Designing a minibinder for a Lon proteolytic domain-containing protein

The target is a Lon proteolytic domain-containing protein.

Target sequence: MKESAQIAHTVSRAILLEKDPENTFFANSKLHLHVPAGATPKDGPSGCTMITSLLSLATKRLVRKDLAMTGEVTLTGRILPIGGVKEKTIAARRSEVKTIIFPAANRRDFDELADNVKEGLDVYFVDDYSQIYELAFGSNGHSQS

Starting binder sequence: MEIYLVQSEPFLFALPAERYSASEILDDLRLQGIMPERVYREDGRYYMELRGRRFLIDLPPEFYQ

Computed backbone of the complex, before any changes:
């Protein structure tokens, strides 16, 4: 948990430096992970989500609504496969999410799901965080000028 | 600046460590793609309402100072 948050912080700083080099949001920043009392932290960390949240806060850019994402992220920005693709797909549908991003390495796991489980979702498969950035921030009119 | 990554199952979001009102928390959540209908404080704790369900936003003590 702490290691994945540190990775997310490092990757987010690198991306912000590349995308907006004059933005000092992460300068002298200190990152903390807060898990609510009584929570069971048995799920793997969602590195993609942490990076996306940090970048949204730093850039004041709106994350695309009705979007879910999953995947662990390496220090080089690669997206690693996850477990529980079926469970995550069902949860997304139950939450009325319209678009879900899975690691490219999980394409077979998704393709093997029954059609009724997959119905109504737009799915993207990614192997690098830059692809998530474009999906999450890249297309809407919420940019400030 | 101190930044908190808050894991509030099933949600994860980032907030800077500052005194927050419910409306400021709502704005930051919506920015990050969590689209609650409202955020409110009840019995000293923050909650959000999303799709007719209530979720606790359990924040570190710094947010209540």
């Amino acid at each position: 948990m702490k290691e994945s948050a540190q990775i997310a912080h490092t990757v987010s700083r690198a991306i912000l430096l590349e995308k907006d080099p004059e933005n000092t949001f992460f300068a002298n920043s200190k990152l903390h992970l807060h898990v609510p009392a009584g929570a069971t932290p048995k799920d793997g960390p969602s590195g993609c989500t942490m990076i996306t949240s940090l970048l949204s806060l730093a850039t004041k850019r709106l994350v695309r609504k009705d979007l879910a994402m999953t995947g662990e992220v390496t220090l080089t920005g690669r997206i690693l496969p996850i477990g529980g693709v079926k469970e995550k797909t069902i949860a997304a549908r139950r939450s009325e999410v319209k678009t879900i991003i899975f690691p490219a390495a999980n394409r077979r796991d998704f393709d093997e799901l029954a059609d009724n489980v997959k119905e109504g979702l737009d799915v993207y498969f990614v192997d690098d965080y830059s692809q998530i950035y474009e999906l999450a921030f890249g297309s809407n009119g919420h940019s400030q000028s | 600046m101190e930044i908190y990554l808050v894991q509030s199952e099933p949600f994860l979001f980032a907030l800077p460590a500052e005194r927050y009102s419910a409306s400021e928390i709502l704005d930051d959540l919506r920015l990050q793609g969590i689209m609650p209908e409202r955020v409110y404080r009840e019995d000293g704790r923050y909650y959000m309402e999303l799709r007719g369900r209530r979720f606790l936003i359990d924040l570190p003590p710094e947010f209540y100072q």

All the structures and binding outcomes described here come from computation, and none has been measured.

Round 1 makes the substitutions F13->M + D58->I in the starting binder, our first baseline. F13, in the second strand, only grazes target S53. Loop residue D58 lies against target P36 and hydrogen bonds through its backbone to target H34. The modelled interaction gets much weaker, and the pair is dropped. No reliable pose emerges, so there are no new contacts to read. Losing the aromatic ring might unsettle the binder's sheet, but the two effects cannot be separated here.

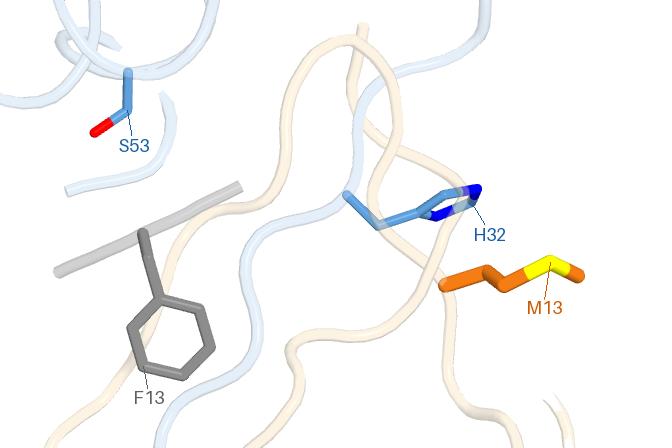
F13->M overlaid on the earlier design's pose near target H32 and S53, with the old side chain gray, the new one orange and target residues blue. Throughout, dashed lines are the polar contacts of just the one model drawn; the discussion ignores those that don't recur across predictions.

Round 2 tries L15->G, also in the binder's second strand, where the leucine just brushes target L57. The result is a far weaker modelled interaction, with no dependable placement for the binder. So small a contact hardly explains this. Glycine removes a hydrophobic side chain and favors strands poorly, so the damage may be to the binder's own fold.

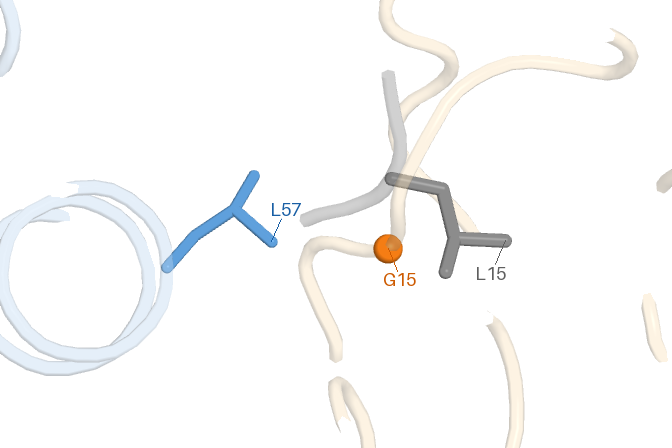
L15->G overlaid on the earlier design's pose, beside target L57.

Round 3 is E9->S, in the loop between the binder's first two strands. The glutamate makes only marginal contact with target D43. The modelled interaction weakens, and the pose becomes uncertain. Removing an acid from beside another acid might seem helpful, so the contacts offer no explanation. E9 stays.

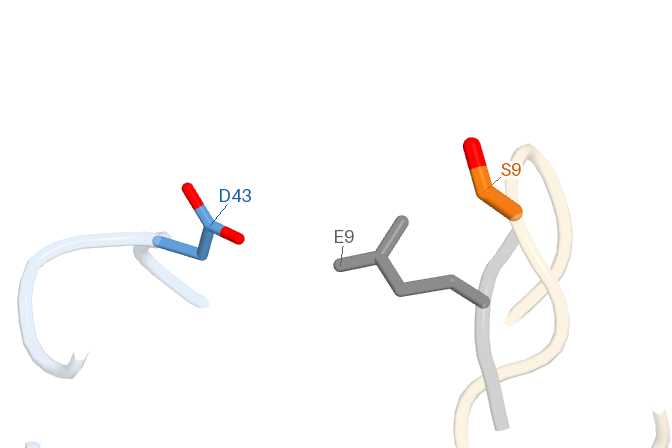
E9->S near target D43.

Round 4 combines P10->K + D28->T. Binder P10 is a loop residue with no consistent target contact, and D28, in the first helix, lightly touches target L57. Together they strengthen the modelled interaction and enter the baseline. K10 now hydrogen bonds to target S95, T28 has no lasting contact, and binder Q32 loses its hydrogen bond to target S53. Lysine's long reach to a new polar partner is a plausible source of the gain, though neither substitution is tested alone.

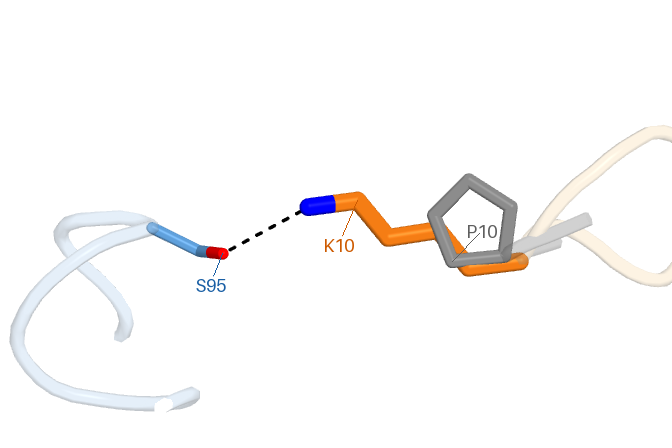
P10->K with target S95.

Round 5 tests Q32->A in the binder's first helix, where the glutamine still rests against target S53. The modelled interaction falls off sharply, leaving no trustworthy pose. Since its hydrogen bond to S53 is already gone, glutamine probably contributes by filling space with a neutral, polar side chain. Alanine would be too short to do that.

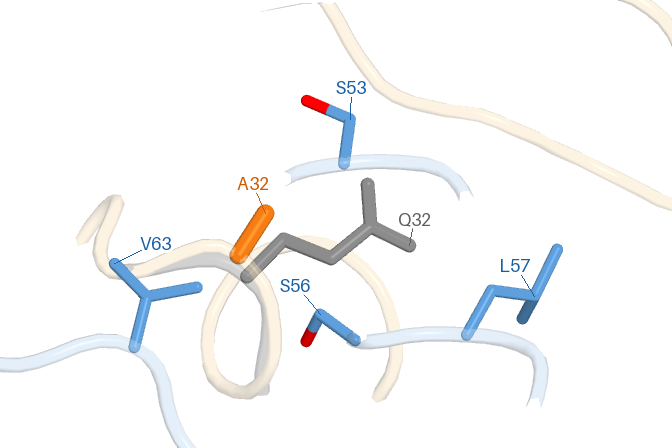
Q32->A among target S53, S56, L57 and V63.

Round 6 puts M1->W at the start of the binder's first strand. The methionine lies against target F25, and its backbone hydrogen bonds to the backbones of target N28 and K30. With tryptophan the modelled interaction is much weaker, and the complex cannot be placed with confidence. A flexible methionine can mold itself to F25, whereas a rigid indole may push the strand end away from its backbone partners.

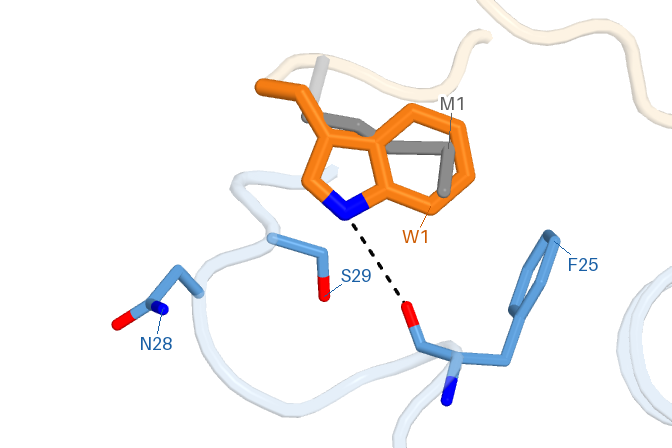
M1->W near target F25, N28 and S29.

Round 7 makes P16->F in the binder's second strand, at a proline that sits against target L57. This greatly weakens the modelled interaction, and no convincing pose remains. Phenylalanine is a reasonable partner for leucine in general, but it is much larger than proline and frees the backbone. Crowding or a change in local shape could be responsible.

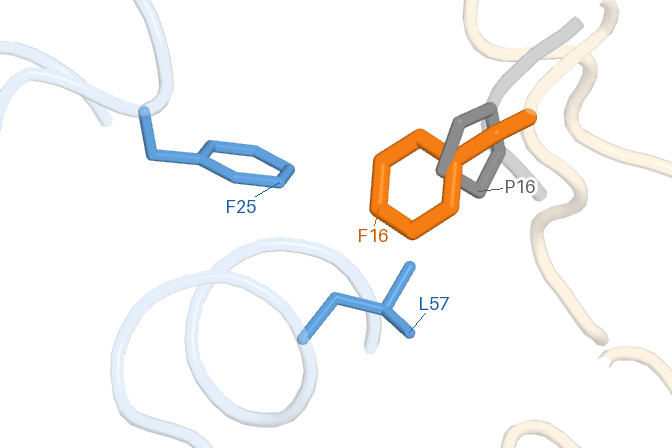
P16->F near target F25 and L57.

Round 8 is M35->W, in a binder loop where the methionine leans on target K65. The modelled interaction gets stronger, so W35 joins the baseline. The tryptophan keeps the K65 contact, while binder Q7 loses a contact with target V35. A broad aromatic face suits the long hydrocarbon stem and positive tip of lysine, which may explain the gain even without a new partner.

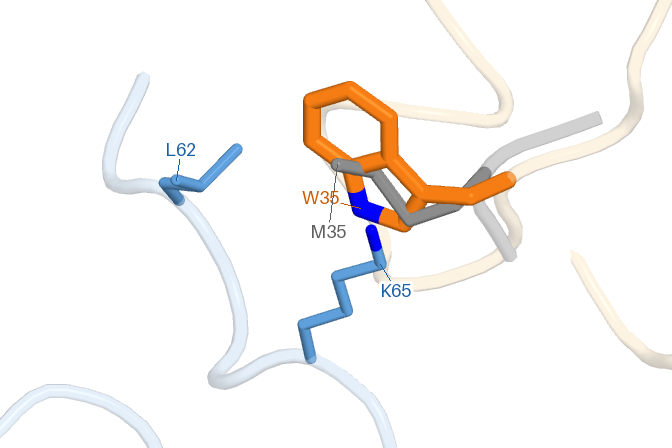
M35->W beside target L62 and K65.

Round 9 returns to the binder glutamine that rests on target S53, this time with Q32->K. A much weaker modelled interaction follows, without a credible pose. Lysine has the length that alanine lacks, but it would bring a charge into a partly hydrophobic spot near target L57 and V63. Taken with round 5, this suggests that both size and neutrality matter, and Q32 is retained.

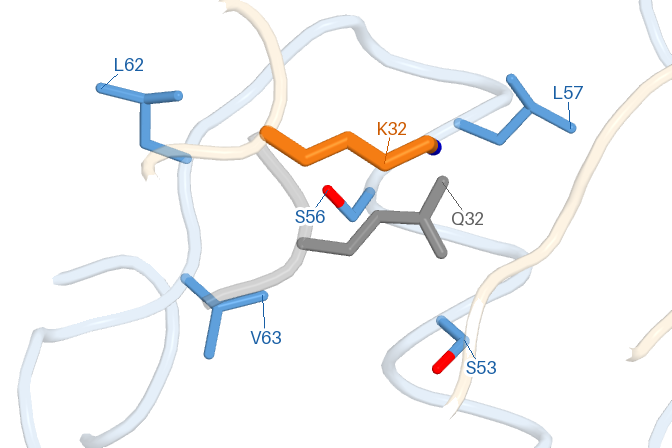
Q32->K among target S53, S56, L57, L62 and V63.

Round 10 tries I57->L at a binder loop position with no regular target contact. The modelled interaction is essentially unchanged, and the baseline keeps isoleucine. Leucine finds no steady partner either, as you might expect when one hydrophobic residue replaces another of equal size away from the target.

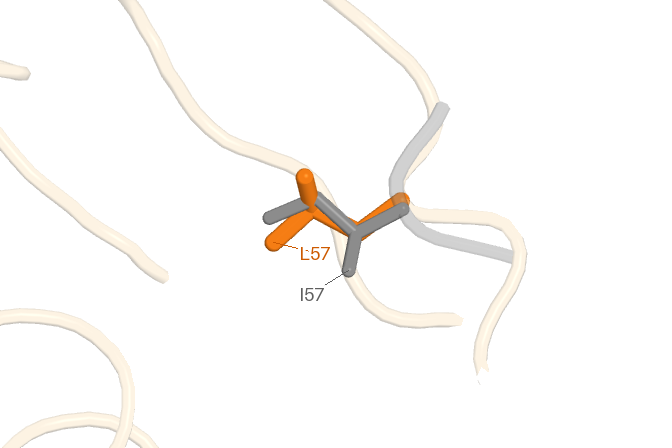
I57->L, with no target residue close enough to draw.

Round 11 pairs L31->V + P60->Q. Binder L31, in the first helix, nestles against target K60, R61 and L62, while its backbone hydrogen bonds to target S56 and to the backbone of V63. Binder P60 is a loop residue lying on target H34. The pair makes the modelled interaction far weaker and is discarded. There is no reliable pose to inspect. Valine's shorter reach, the loss of the proline ring, or both could be to blame.

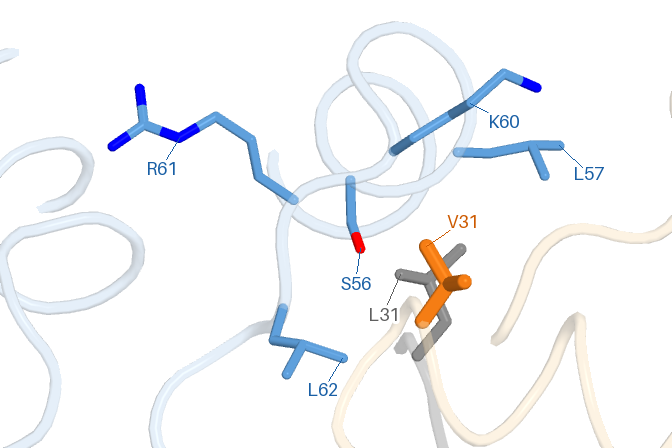
L31->V near target S56, L57, K60, R61 and L62.

Round 12 makes L5->Y in the binder's first strand. The leucine fits among target L31, L33, M50 and L54, and its backbone pairs with target H32 and H34. The modelled interaction weakens drastically, and the binder has no well-defined placement. This hydrophobic pocket probably lacks room for a tyrosine ring and a partner for its hydroxyl. A poor fit could also disturb the strand pairing.

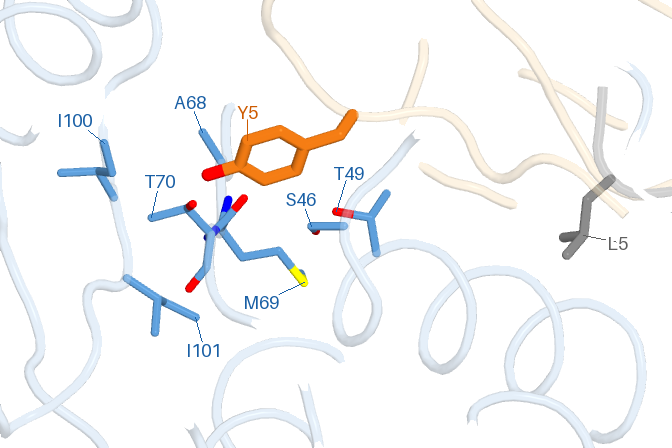
L5->Y overlaid on the earlier design's pose, with target S46, T49, A68, M69, T70, I100 and I101.

Round 13 moves one position back along the binder strand for Y4->D. The tyrosine lies against target H32. Here the modelled interaction becomes much weaker, with the pose left unresolved. Aspartate can interact with histidine, but it offers no broad surface for the ring to rest on. It is also a poor strand former, so both packing and backbone geometry may suffer.

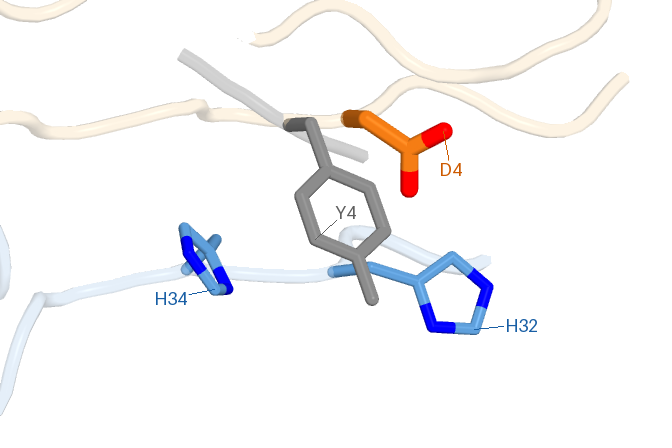
Y4->D beside target H32 and H34.

Round 14 tests Q7->E at the end of the same binder strand. The glutamine touches target P45 and makes a backbone-to-backbone hydrogen bond with target H34. The substitution leaves the modelled interaction far weaker and gives no dependable pose. Glutamate has almost the same shape, which points to charge or the lost amide donor. Target D43 is nearby and could repel an acid.

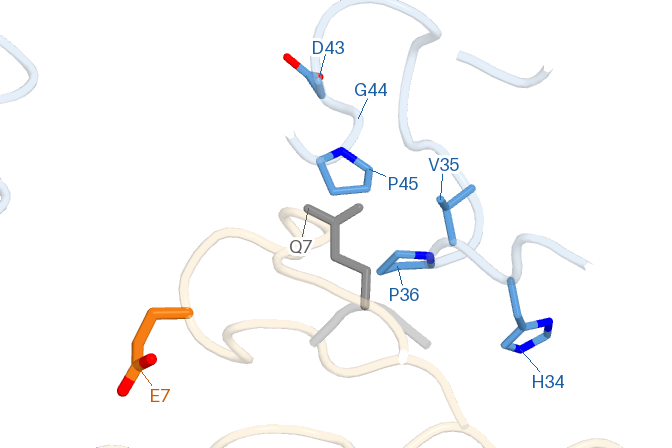
Q7->E overlaid on the earlier design's pose, near target H34, V35, P36, D43, G44 and P45.

Round 15 combines R30->K + D58->I. Binder R30, in the first helix, skims target L62, and in the current baseline binder D58 has just its backbone hydrogen bond to target H34. The modelled interaction gets weaker, so neither is kept. K30 still skims L62, and I58 preserves the hydrogen bond while also touching target P36, so the contacts do not account for the loss. The pose survives with I58 here, hinting that F13->M matters in round 1, although the baselines differ.

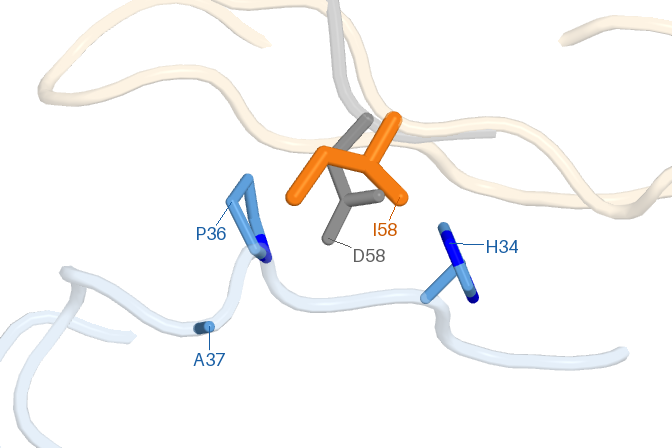
D58->I near target H34, P36 and A37.

Round 16 takes L31->V on its own. The binder leucine contacts target K60, R61 and L62, with backbone hydrogen bonds to target S56 and V63. The modelled interaction is weaker, though less severely than in round 11. Valine keeps those hydrogen bonds but loses the packing against K60, R61 and L62, most likely because it is too short. The milder loss suggests that P60->Q adds to the damage in round 11.

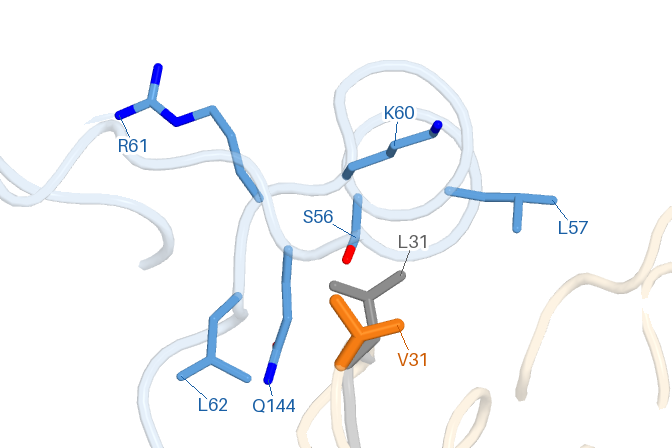
L31->V with target S56, L57, K60, R61, L62 and Q144.

Round 17 makes L5->R + R51->H. Binder L5 fills the pocket of target L31, L33, M50 and L54 and pairs its backbone with target H32 and H34. Binder R51 reaches from a loop to touch target E96 and hydrogen bond to the backbone of target S95. The modelled interaction drops steeply, and no trustworthy pose is found. Burying arginine among hydrophobic residues should be costly, and like tyrosine it is bigger and more polar than leucine. Histidine may also fall short of S95 and E96, so the blame cannot be assigned to either alone.

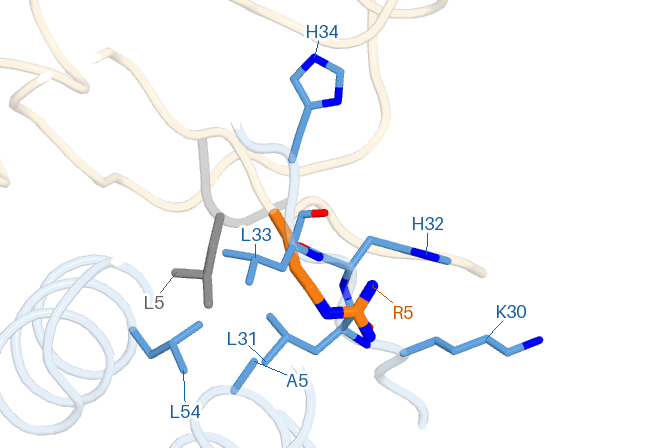
L5->R overlaid on the earlier design's pose, with target A5, K30, L31, H32, L33, H34 and L54.

Round 18 tries L50->I in the binder's fourth strand, where the leucine has no persistent target contact. The modelled interaction strengthens, and I50 is carried into the baseline. Isoleucine makes no steady target contact either, so any explanation is indirect. Beta-branched residues favor strands, and this one may steady the sheet or help position its neighbor, binder R51.

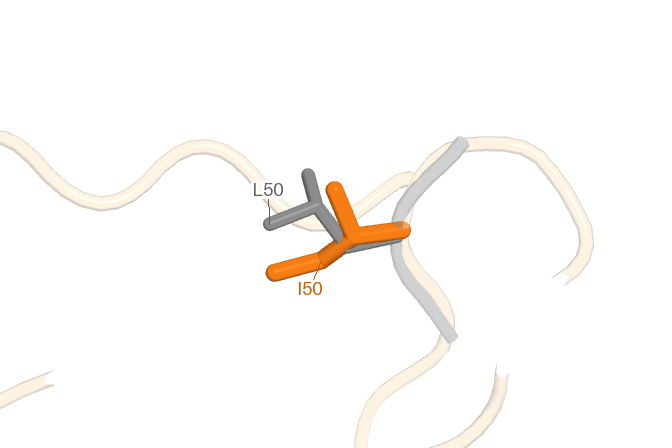
L50->I, with no target residue near enough to be shown.

Round 19 is P60->V, at the binder loop proline that lies on target H34. The modelled interaction ends up much weaker, with no convincing pose, and proline stays. Valine is hydrophobic and similar in size, so those properties seem insufficient. The proline ring may hold the loop in shape while offering a surface to the histidine, which would also fit the result with glutamine in round 11.

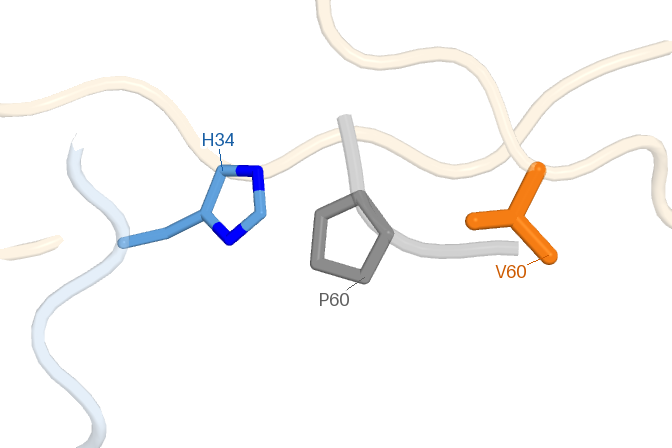
P60->V overlaid on the earlier design's pose, beside target H34.

The best design overall is the baseline from round 18, carrying P10->K + D28->T + M35->W + L50->I. Its modelled interaction is far stronger than that of the starting binder, and its interface is predicted with confidence.

Final binder sequence: MEIYLVQSEKFLFALPAERYSASEILDTLRLQGIWPERVYREDGRYYMEIRGRRFLIDLPPEFYQ

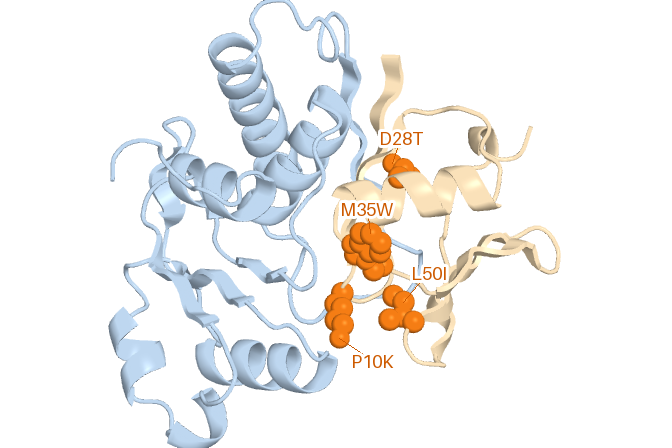
The whole final complex, with the target pale blue, the binder pale orange and the side chains that differ from the start as orange spheres.

For this target, the predictions favor a binder strand that pairs along target K30, H32 and H34 through the backbones of binder M1, I3, L5 and Q7. That strand does best with a flexible hydrophobic residue at position 1, an aromatic at 4 against target H32, and a neutral amide at 7. At position 5, leucine suits the pocket of target L31, L33, M50 and L54. Binder I3, L12 and A14 add packing against target F25, F26, T49, M50 and S53, though they are never varied.

Around this core, the predictions favor prolines at binder positions 16 and 60, against target L57 and H34 respectively. In the helix, they favor a leucine at 31 that reaches target K60 and R61, and a neutral glutamine at 32 against target S53. At the edges, tryptophan at 35 suits target K65. Long basic side chains at 10 and 51 reach target S95, and R51 also forms a salt bridge with target E96 in the final model.

The predictions argue against extra bulk at binder positions 1, 5 and 16, shorter side chains at 4, 31 and 32, and new charges at 5, 7 and 32. Positions with little or no target contact also need care: they favor keeping E9 and L15 and using isoleucine at 50, possibly because these support the binder's own shape.